The target is a GGDEF domain-containing protein from unclassified Elioraea.

Target sequence: MERDPVTGLCTRRTLQRRLERRLDALGAEGVPGALILCDLEMFGAIVERYGTAAGEAALRLAAEAIRSAVRAIDTVARIEGGRFAVLLGRIPADQALAIAARISTAVRSRRLKWQDASVPIAVSVGIASYASGEEAAALLARHSGDTAVPG

Starting nanobody, numbered sequentially rather than by an antibody scheme: DVQLVESGGGLVQAGGSLRVSCAASGRTFSIYQMGWFRQAPGKEREFVAAIILRDGTTYYADSVKGRFTISRDSAKNTVYLQMNSLKPEDTAVYYCAAAKIYALDESVFEEVYDYWGQGTQVTVSS

Folding the sequences together gives this model.
């Protein structure tokens, strides 16, 4: 299994493969799982102002916060740049929304301590039920909205 | 901790246009989706339009597509609903709503929204 070298999370490849299996296993009546996307706010600006090492520290801090907000059975991956994903198995919509809210709170409760700076971090959080019939790659790319992705 | 105030409702003749506004205040840095709903007398509240603040993506109910446009002014924390070619069937109280979690697809509507305004009346006379 390939791991992200900065955060130790699963890679995009691993999460996408698991999402594809979940989508393939859905019957005609579809029992939804959920996909959560998290984008580290101001990630490009952190790298620009404080350098690559600060950006990596921000990624690790966000990864720790996201993992703290989800279950061991949930898949957490770094997709690219400052984007993370959480794959939830079969779950009621209200529980999936609660997990998404908990992720947002967990990240926002952290501050990156970098040299003399205390930098607040936050993630924007999006959610989908993958009973919608979307393809895995399209879901993972949805609303990227971004700025240049470093590396 | 987020407050939404709608304005700009009123009386307009069929075929006319009207723009309603929703100003957000408070802890608005945590809001990632805003939308409009409407409720006619004796009917259930229904979705009208939404905008994803992260990238500006918009969604519309079929009944308003091509006639209504949702937009935002990020500098003022304000979203607008431009309503053109108005019909008597558009008569309703229009509610602004805001969410801390945004939808990746259209299938997640009302459950996403955490905050609601008090509404503004739009009346379309024939």
């Amino acid at each position: 299994m390939e791991r992200d070298p900065v955060t130790g999370l699963c890679t995009r490849r691993t999460l996408q493969r698991r999402l594809e299996r979940r989508l393939d296993a859905l019957g005609a009546e579809g029992v939804p799982g959920a996909l959560i996307l998290c984008d580290l706010e101001m990630f490009g600006a952190i790298v620009e102002r404080y350098g690559t090492a600060a950006g990596e520290a921000a990624l690790r801090l966000a990864a720790e916060a996201i993992r703290s907000a989800v279950r061991a059975i949930d898949t957490v991956a770094r997709i690219e740049g400052g984007r993370f994903a959480v794959l939830l198995g079969r779950i009621p919509a209200d529980q999936a929304l609660a997990i998404a809210a908990r992720i947002s709170t967990a990240v926002r409760s952290r501050r990156l301590k970098w040299q003399d700076a205390s930098v607040p971090i936050a993630v924007s959080v999006g959610i989908a039920s993958y009973a919608s019939g979307e393809e895995a790659a399209a879901l993972l790319a949805r609303h990227s909205g971004d700025t240049a992705v470093p590396g | 901790d987020v407050q939404l105030v709608e304005s700009g409702g009123g009386l307009v003749q069929a075929g006319g246009s009207l723009r309603v506004s929703c100003a957000a205040s408070g802890r608005t840095f945590s809001i990632y989706q805003m939308g409009w709903f409407r409720q006619a007398p004796g009917k259930e509240r229904e979705f009208v339009a939404a905008i994803i603040l992260r990238d500006g993506t918009t969604y519309y109910a079929d009944s308003v597509k091509g006639r209504f446009t949702i937009s935002r002014d990020s500098a003022k924390n304000t979203v607008y609903l431009q309503m053109n070619s108005l019909k008597p069937e558009d008569t309703a109280v229009y509610y602004c709503a805001a969410a801390k979690i945004y939808a990746l697809d259209e299938s997640v509507f009302e459950e996403v929204y955490d905050y609601w305004g008090q509404g503004t009346q739009v009346t379309v006379s024939s």

All structures and outcomes here are computed predictions, and no affinity has been measured.

Mutant 1 is T57S+Y59W+Y102R+L104I. The binder's Thr57 and Tyr59 hydrogen-bond to target His143, while its Tyr102 and Leu104 lie along the target's Ser124–Ala128 strand. Do these substitutions improve predicted binding?

Result: It appears not; binding worsens sharply. The mutant cannot be placed reliably, and no single substitution can be blamed.

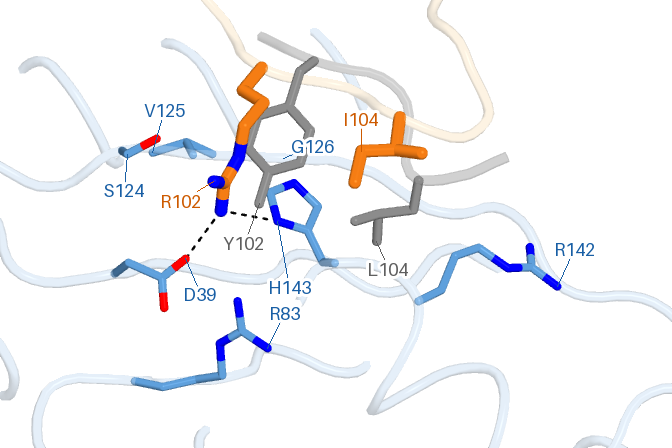
Y102R and L104I near target Ser124, Val125 and His143, with old side chains gray, new ones orange and target residues blue. Dashes in these pictures mark polar contacts in a single prediction; some don't hold up in repeat predictions, and the text doesn't count them.

Mutant 2 is R54M+T57Q+Y59L+A103P. Binder Arg54 forms a salt bridge with target Asp39. The binder's Thr57 and Tyr59 bond to target His143, which its Ala103 grazes. Is this mutant predicted to bind worse than the current lead, the starting design?

Result: Yes, far worse, with no dependable binding mode. Lost polar contacts or a proline-constrained CDR3 loop could be responsible.

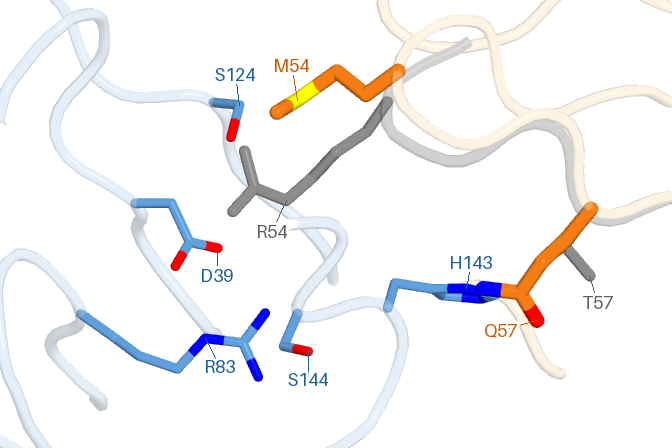
R54M and T57Q overlaid on the earlier pose, near target Asp39 and His143.

Mutant 3 is F29L+Y32H+D55K+L104A. The binder's Phe29 and Tyr32 contact target Arg108, its Asp55 bonds to target His143, and its Leu104 rests against target Leu37. Should we expect binding to stay intact or change?

Result: Expect a large change for the worse. No clear pose emerges, so the four effects remain tangled.

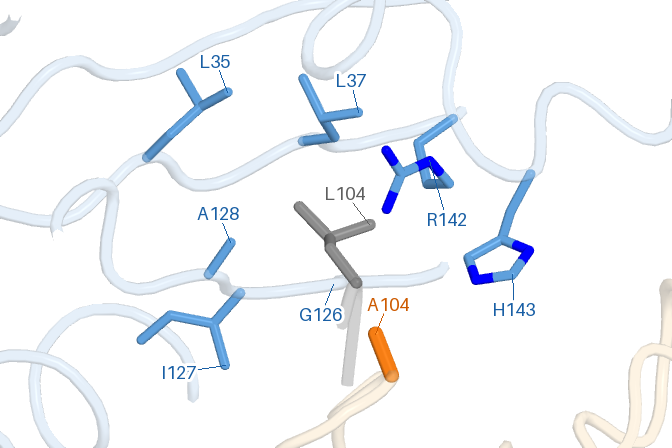
L104A overlaid on the earlier pose, near target Leu37, Ile127 and Ala128.

Mutant 4 is Y102V. Binder Tyr102 lies against target Ser124, Val125, Gly126 and His143, pairing its backbone with Val125 and Ile127. Claim: mutant and lead are predicted to bind about equally. True or false?

Result: False; predicted binding is much weaker, and the pose is uncertain. Valine is probably too short to cover the surface beneath the ring.

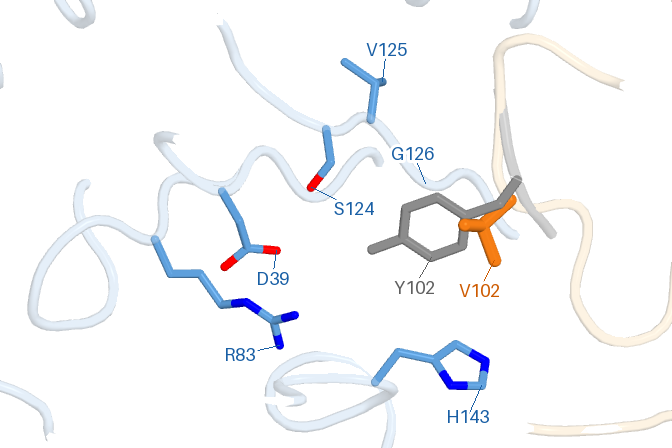
Y102V overlaid on the earlier pose, near target Ser124, Gly126 and His143.

Mutant 5 is L104S. Binder Leu104 nestles among target Leu37, Gly126, Ile127, Ala128 and Arg142. Does serine improve the modelled binder?

Result: It appears not; predicted binding falls steeply, leaving no trustworthy pose. A small polar side chain probably leaves this largely nonpolar patch unfilled.

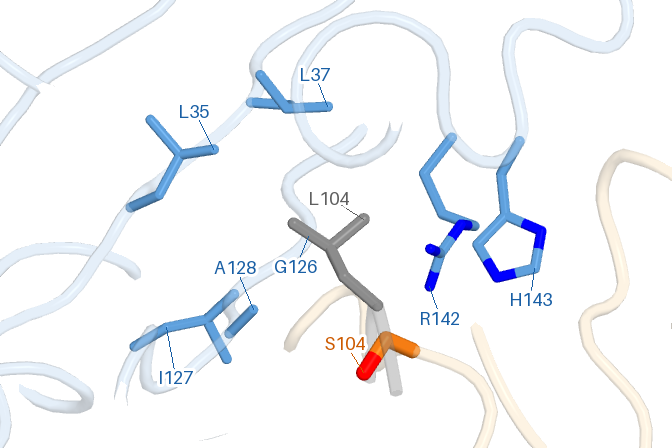
L104S overlaid on the earlier pose, near target Leu37, Ala128 and Arg142.

Mutant 6 is Y102I, replacing the binder ring that meets the target strand and His143. Is it predicted to bind worse than the current lead?

Result: Yes, much worse. Ile102 keeps both backbone hydrogen bonds but loses the packing, and binder Tyr32 loses its bond to target Glu41. A salt bridge gained between binder Asp105 and target Arg142 does not compensate. Backbone pairing alone seems insufficient here.

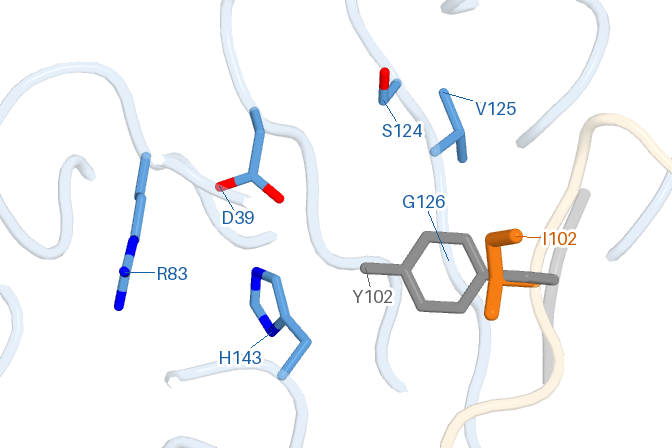
Y102I near target Ser124, Val125, Gly126 and His143.

Mutant 7 is Y32I+Y59T+D105E+S107A. Binder Tyr32 hydrogen-bonds to target Glu41 and Arg108, and binder Tyr59 to target His143. The binder's Asp105 and Ser107 only brush target Ser129. Should binding hold or change?

Result: It is predicted to deteriorate greatly. Isoleucine cannot make tyrosine's side-chain hydrogen bonds, but without a reliable pose that is just one possible cause.

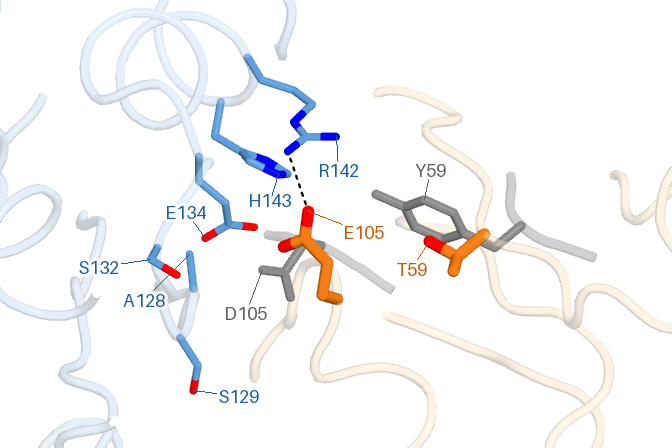
D105E and Y59T near target Ser129, Arg142 and His143.

Mutant 8 is R54H+D55T+Y102E+E111W. Binder Arg54 pairs with target Asp39, binder Asp55 and Tyr102 touch target His143, and binder Glu111 skims target Leu97. Claim: predicted binding stays about the same. True or false?

Result: False; it is far poorer, with no settled placement. Losing the Tyr102 ring is a plausible contributor, given the single substitutions there.

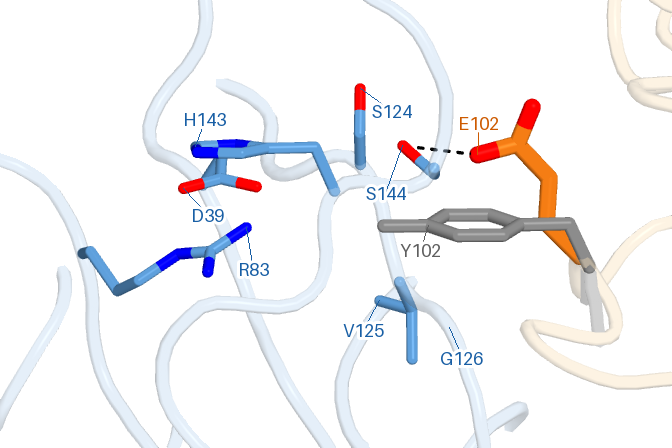
Y102E near target Asp39, Ser124 and His143.

Mutant 9 is V108Y. Binder Val108, in CDR3, scarcely reaches target Ile127. Is the binder improved by this substitution?

Result: It appears so; predicted binding strengthens, and this becomes the current lead. Tyr108 contacts target Ala93 and Leu97 on a helix and Ile127, Ala128 and Ser129 on the strand, probably filling space that valine leaves empty. Binder Asp105 also gains a salt bridge to target Arg142, while binder Tyr59 loses its bond to target His143.

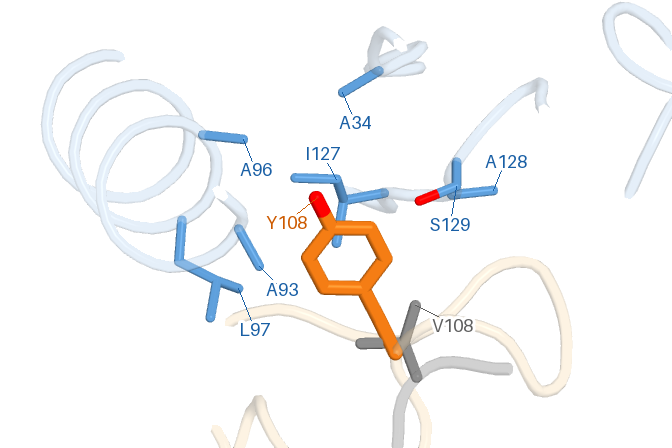
V108Y near target Ala93, Leu97, Ile127 and Ser129.

Mutant 10 is S107A. In the new lead, binder Ser107 sits against target Ser129 and hydrogen-bonds to its backbone. Is the mutant a worse binder in the prediction?

Result: Yes, by a wide margin, and its position is unresolved. Alanine lacks only the hydroxyl, suggesting that this hydrogen bond helps anchor the loop.

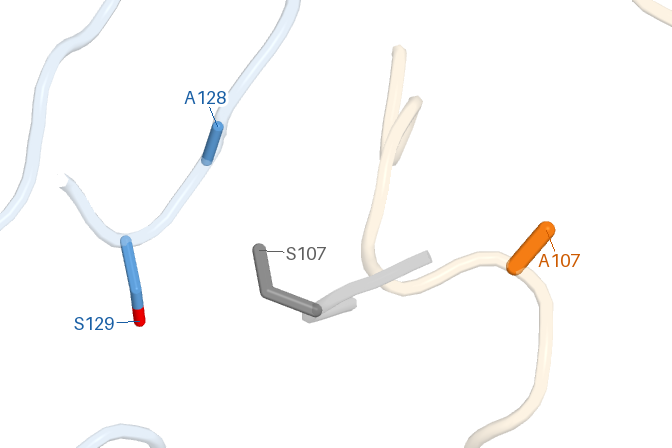
S107A overlaid on the earlier pose, near target Ala128 and Ser129.

Mutant 11 is Y102A. Binder Tyr102 still covers target Ser124 through Gly126 and His143. Should we expect alanine to preserve binding or change it?

Result: Change it, much for the worse, with no convincing pose predicted. Like valine and isoleucine, alanine presumably cannot replace the broad ring, even with binder Tyr108 present.

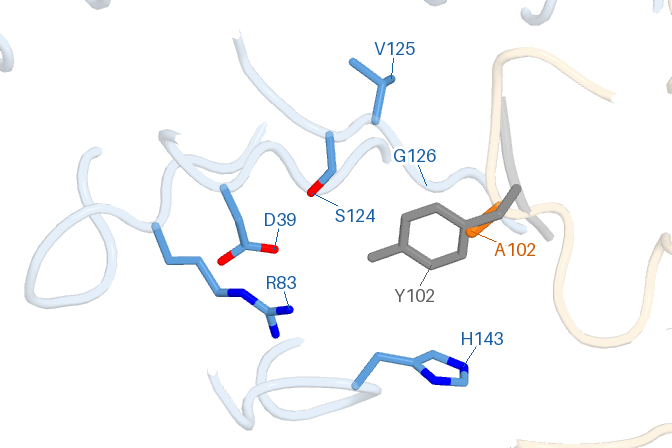
Y102A overlaid on the earlier pose, near target Val125, Gly126 and His143.

Mutant 12 is S30I+I31V+D105T+E111L. Binder Ser30 grazes target Arg108, binder Ile31 has no lasting contact, and binder Glu111 brushes target Ala93 and Leu97. Binder Asp105 pairs with target Arg142 but lies near the target's like-charged Glu134. Claim: mutant and lead bind about equally. True or false?

Result: False; the mutant is predicted to bind better, and all four substitutions carry forward. Ile30 now leans on target Arg108. Thr105 contacts target Ala128 and Leu139 and bonds to the Ser129 backbone, while Val31 and Leu111 add no contacts. Added packing and relieved repulsion may outweigh the lost salt bridge, though no substitution is tested alone.

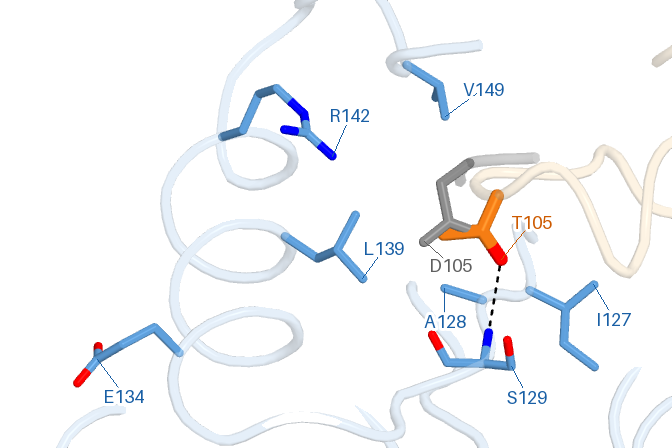
D105T near target Ala128, Ser129, Glu134 and Leu139.

Mutant 13 is Y32G+R54Q+D55A+L104M. Binder Tyr32 bonds to target Glu41 and Arg108, and binder Arg54 to target Asp39 and Ser124. The binder's Asp55 now lacks a steady partner, and its Leu104 covers the patch at target Leu37. Does this set improve predicted binding?

Result: It appears not; binding worsens and the binder shifts. Gly32 loses contact, Gln54 keeps only the Ser124 bond, Ala55 grazes target Ser144, and Met104 preserves leucine's packing. Removing Tyr32 is a plausible but unproven cause.

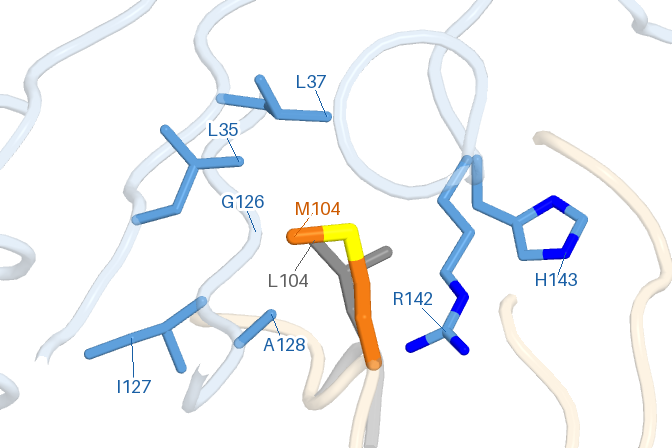
L104M near target Leu37, Ile127 and Ala128.

Mutant 14 is R54S, replacing the CDR2 residue that salt-bridges to target Asp39 and bonds to target Ser124. Is it worse at binding than the current lead?

Result: No, it is predicted to be about equivalent, and the lead stays. Ser54 makes no stable contact, the pose moves, and binder Thr105 gains a bond to target Ser129. The salt bridge appears dispensable in this setting.

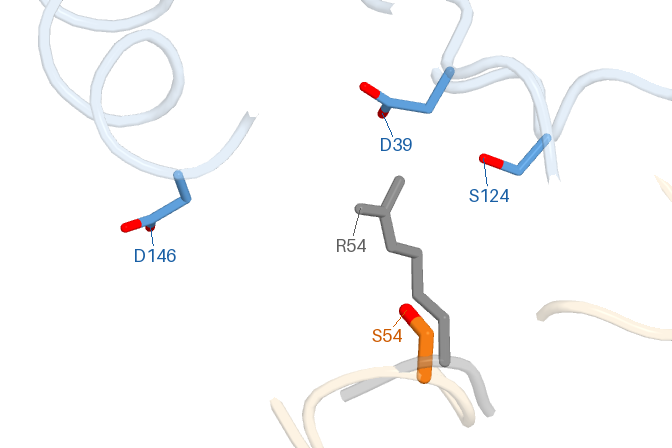
R54S near target Asp39, Ser124 and Asp146.

Mutant 15 is T105S+S107K+Y108D+F109W. The binder's Thr105 and Ser107 bond to target Ser129, its Tyr108 spans the target's helix and strand, and its Phe109 has no regular contact. Should we expect binding to remain intact or change?

Result: Expect a large decline. In a shifted pose, Lys107 and Asp108 both bond to target Ser129, but Asp108 misses the helix and Ser105 makes only glancing contacts. Polar bonds apparently cannot replace the lost nonpolar packing, though the substitutions are not separated.

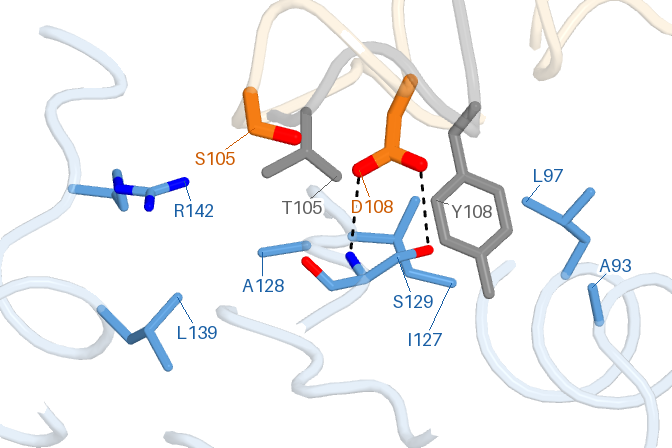
Y108D and T105S near target Ala93, Leu97, Ser129 and Leu139.

Mutant 16 is Y113M. Binder Tyr113, in CDR3, makes no sustained contact with the target. Claim: mutant and current lead bind about equally. True or false?

Result: False; predicted binding improves, and the substitution is kept. Met113 has no steady contact either. Elsewhere, binder Ile101 gains contact with target Leu97, binder Thr105 adds a bond to target Ser129, and binder Leu104 trades packing against target Gly126 and Ile127 for Arg142. The loop may settle differently, but the contacts do not clearly explain the gain.

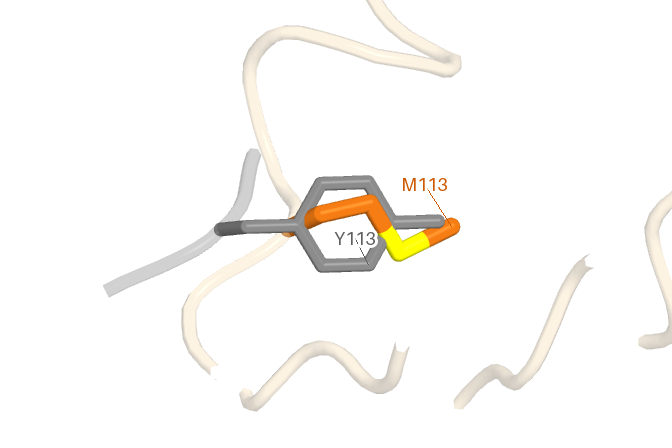
Y113M, with no target residue close enough to be drawn.

The best design carries S30I+I31V+D105T+V108Y+E111L+Y113M and is predicted to bind far better than the start, with a confidently modelled interface.

Final sequence: DVQLVESGGGLVQAGGSLRVSCAASGRTFIVYQMGWFRQAPGKEREFVAAIILRDGTTYYADSVKGRFTISRDSAKNTVYLQMNSLKPEDTAVYYCAAAKIYALTESYFELVMDYWGQGTQVTVSS

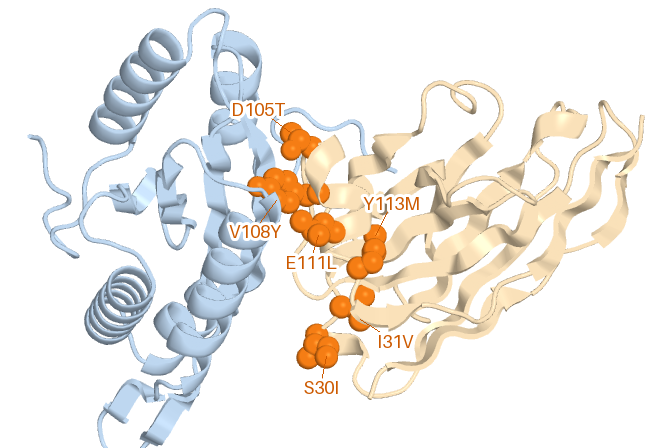
The final complex, with the target pale blue, the binder pale orange and side chains differing from the start as orange spheres.

The predictions favor a binder whose CDR3 pairs with the target strand, using the backbones of Tyr102 and Leu104 to bond to target Val125 and Ile127. They favor tyrosine's ring at binder position 102, a sizeable nonpolar side chain at 104, and a large ring at 108 reaching from strand to helix. Binder Ile101 and Leu111 add nonpolar contact with that helix, while the small hydroxyl-bearing Thr105 and Ser107 suit target Ser129. Methionine is preferred to tyrosine at binder position 113, for unclear reasons.

Outside CDR3, binder Tyr32 seems worth keeping for its bond to target Glu41, whereas binder Arg54 can give way to serine. The predictions argue against aliphatic side chains at 102, serine at 104 and removal of the hydroxyl at 107, and more tentatively against a short, charged side chain at 108.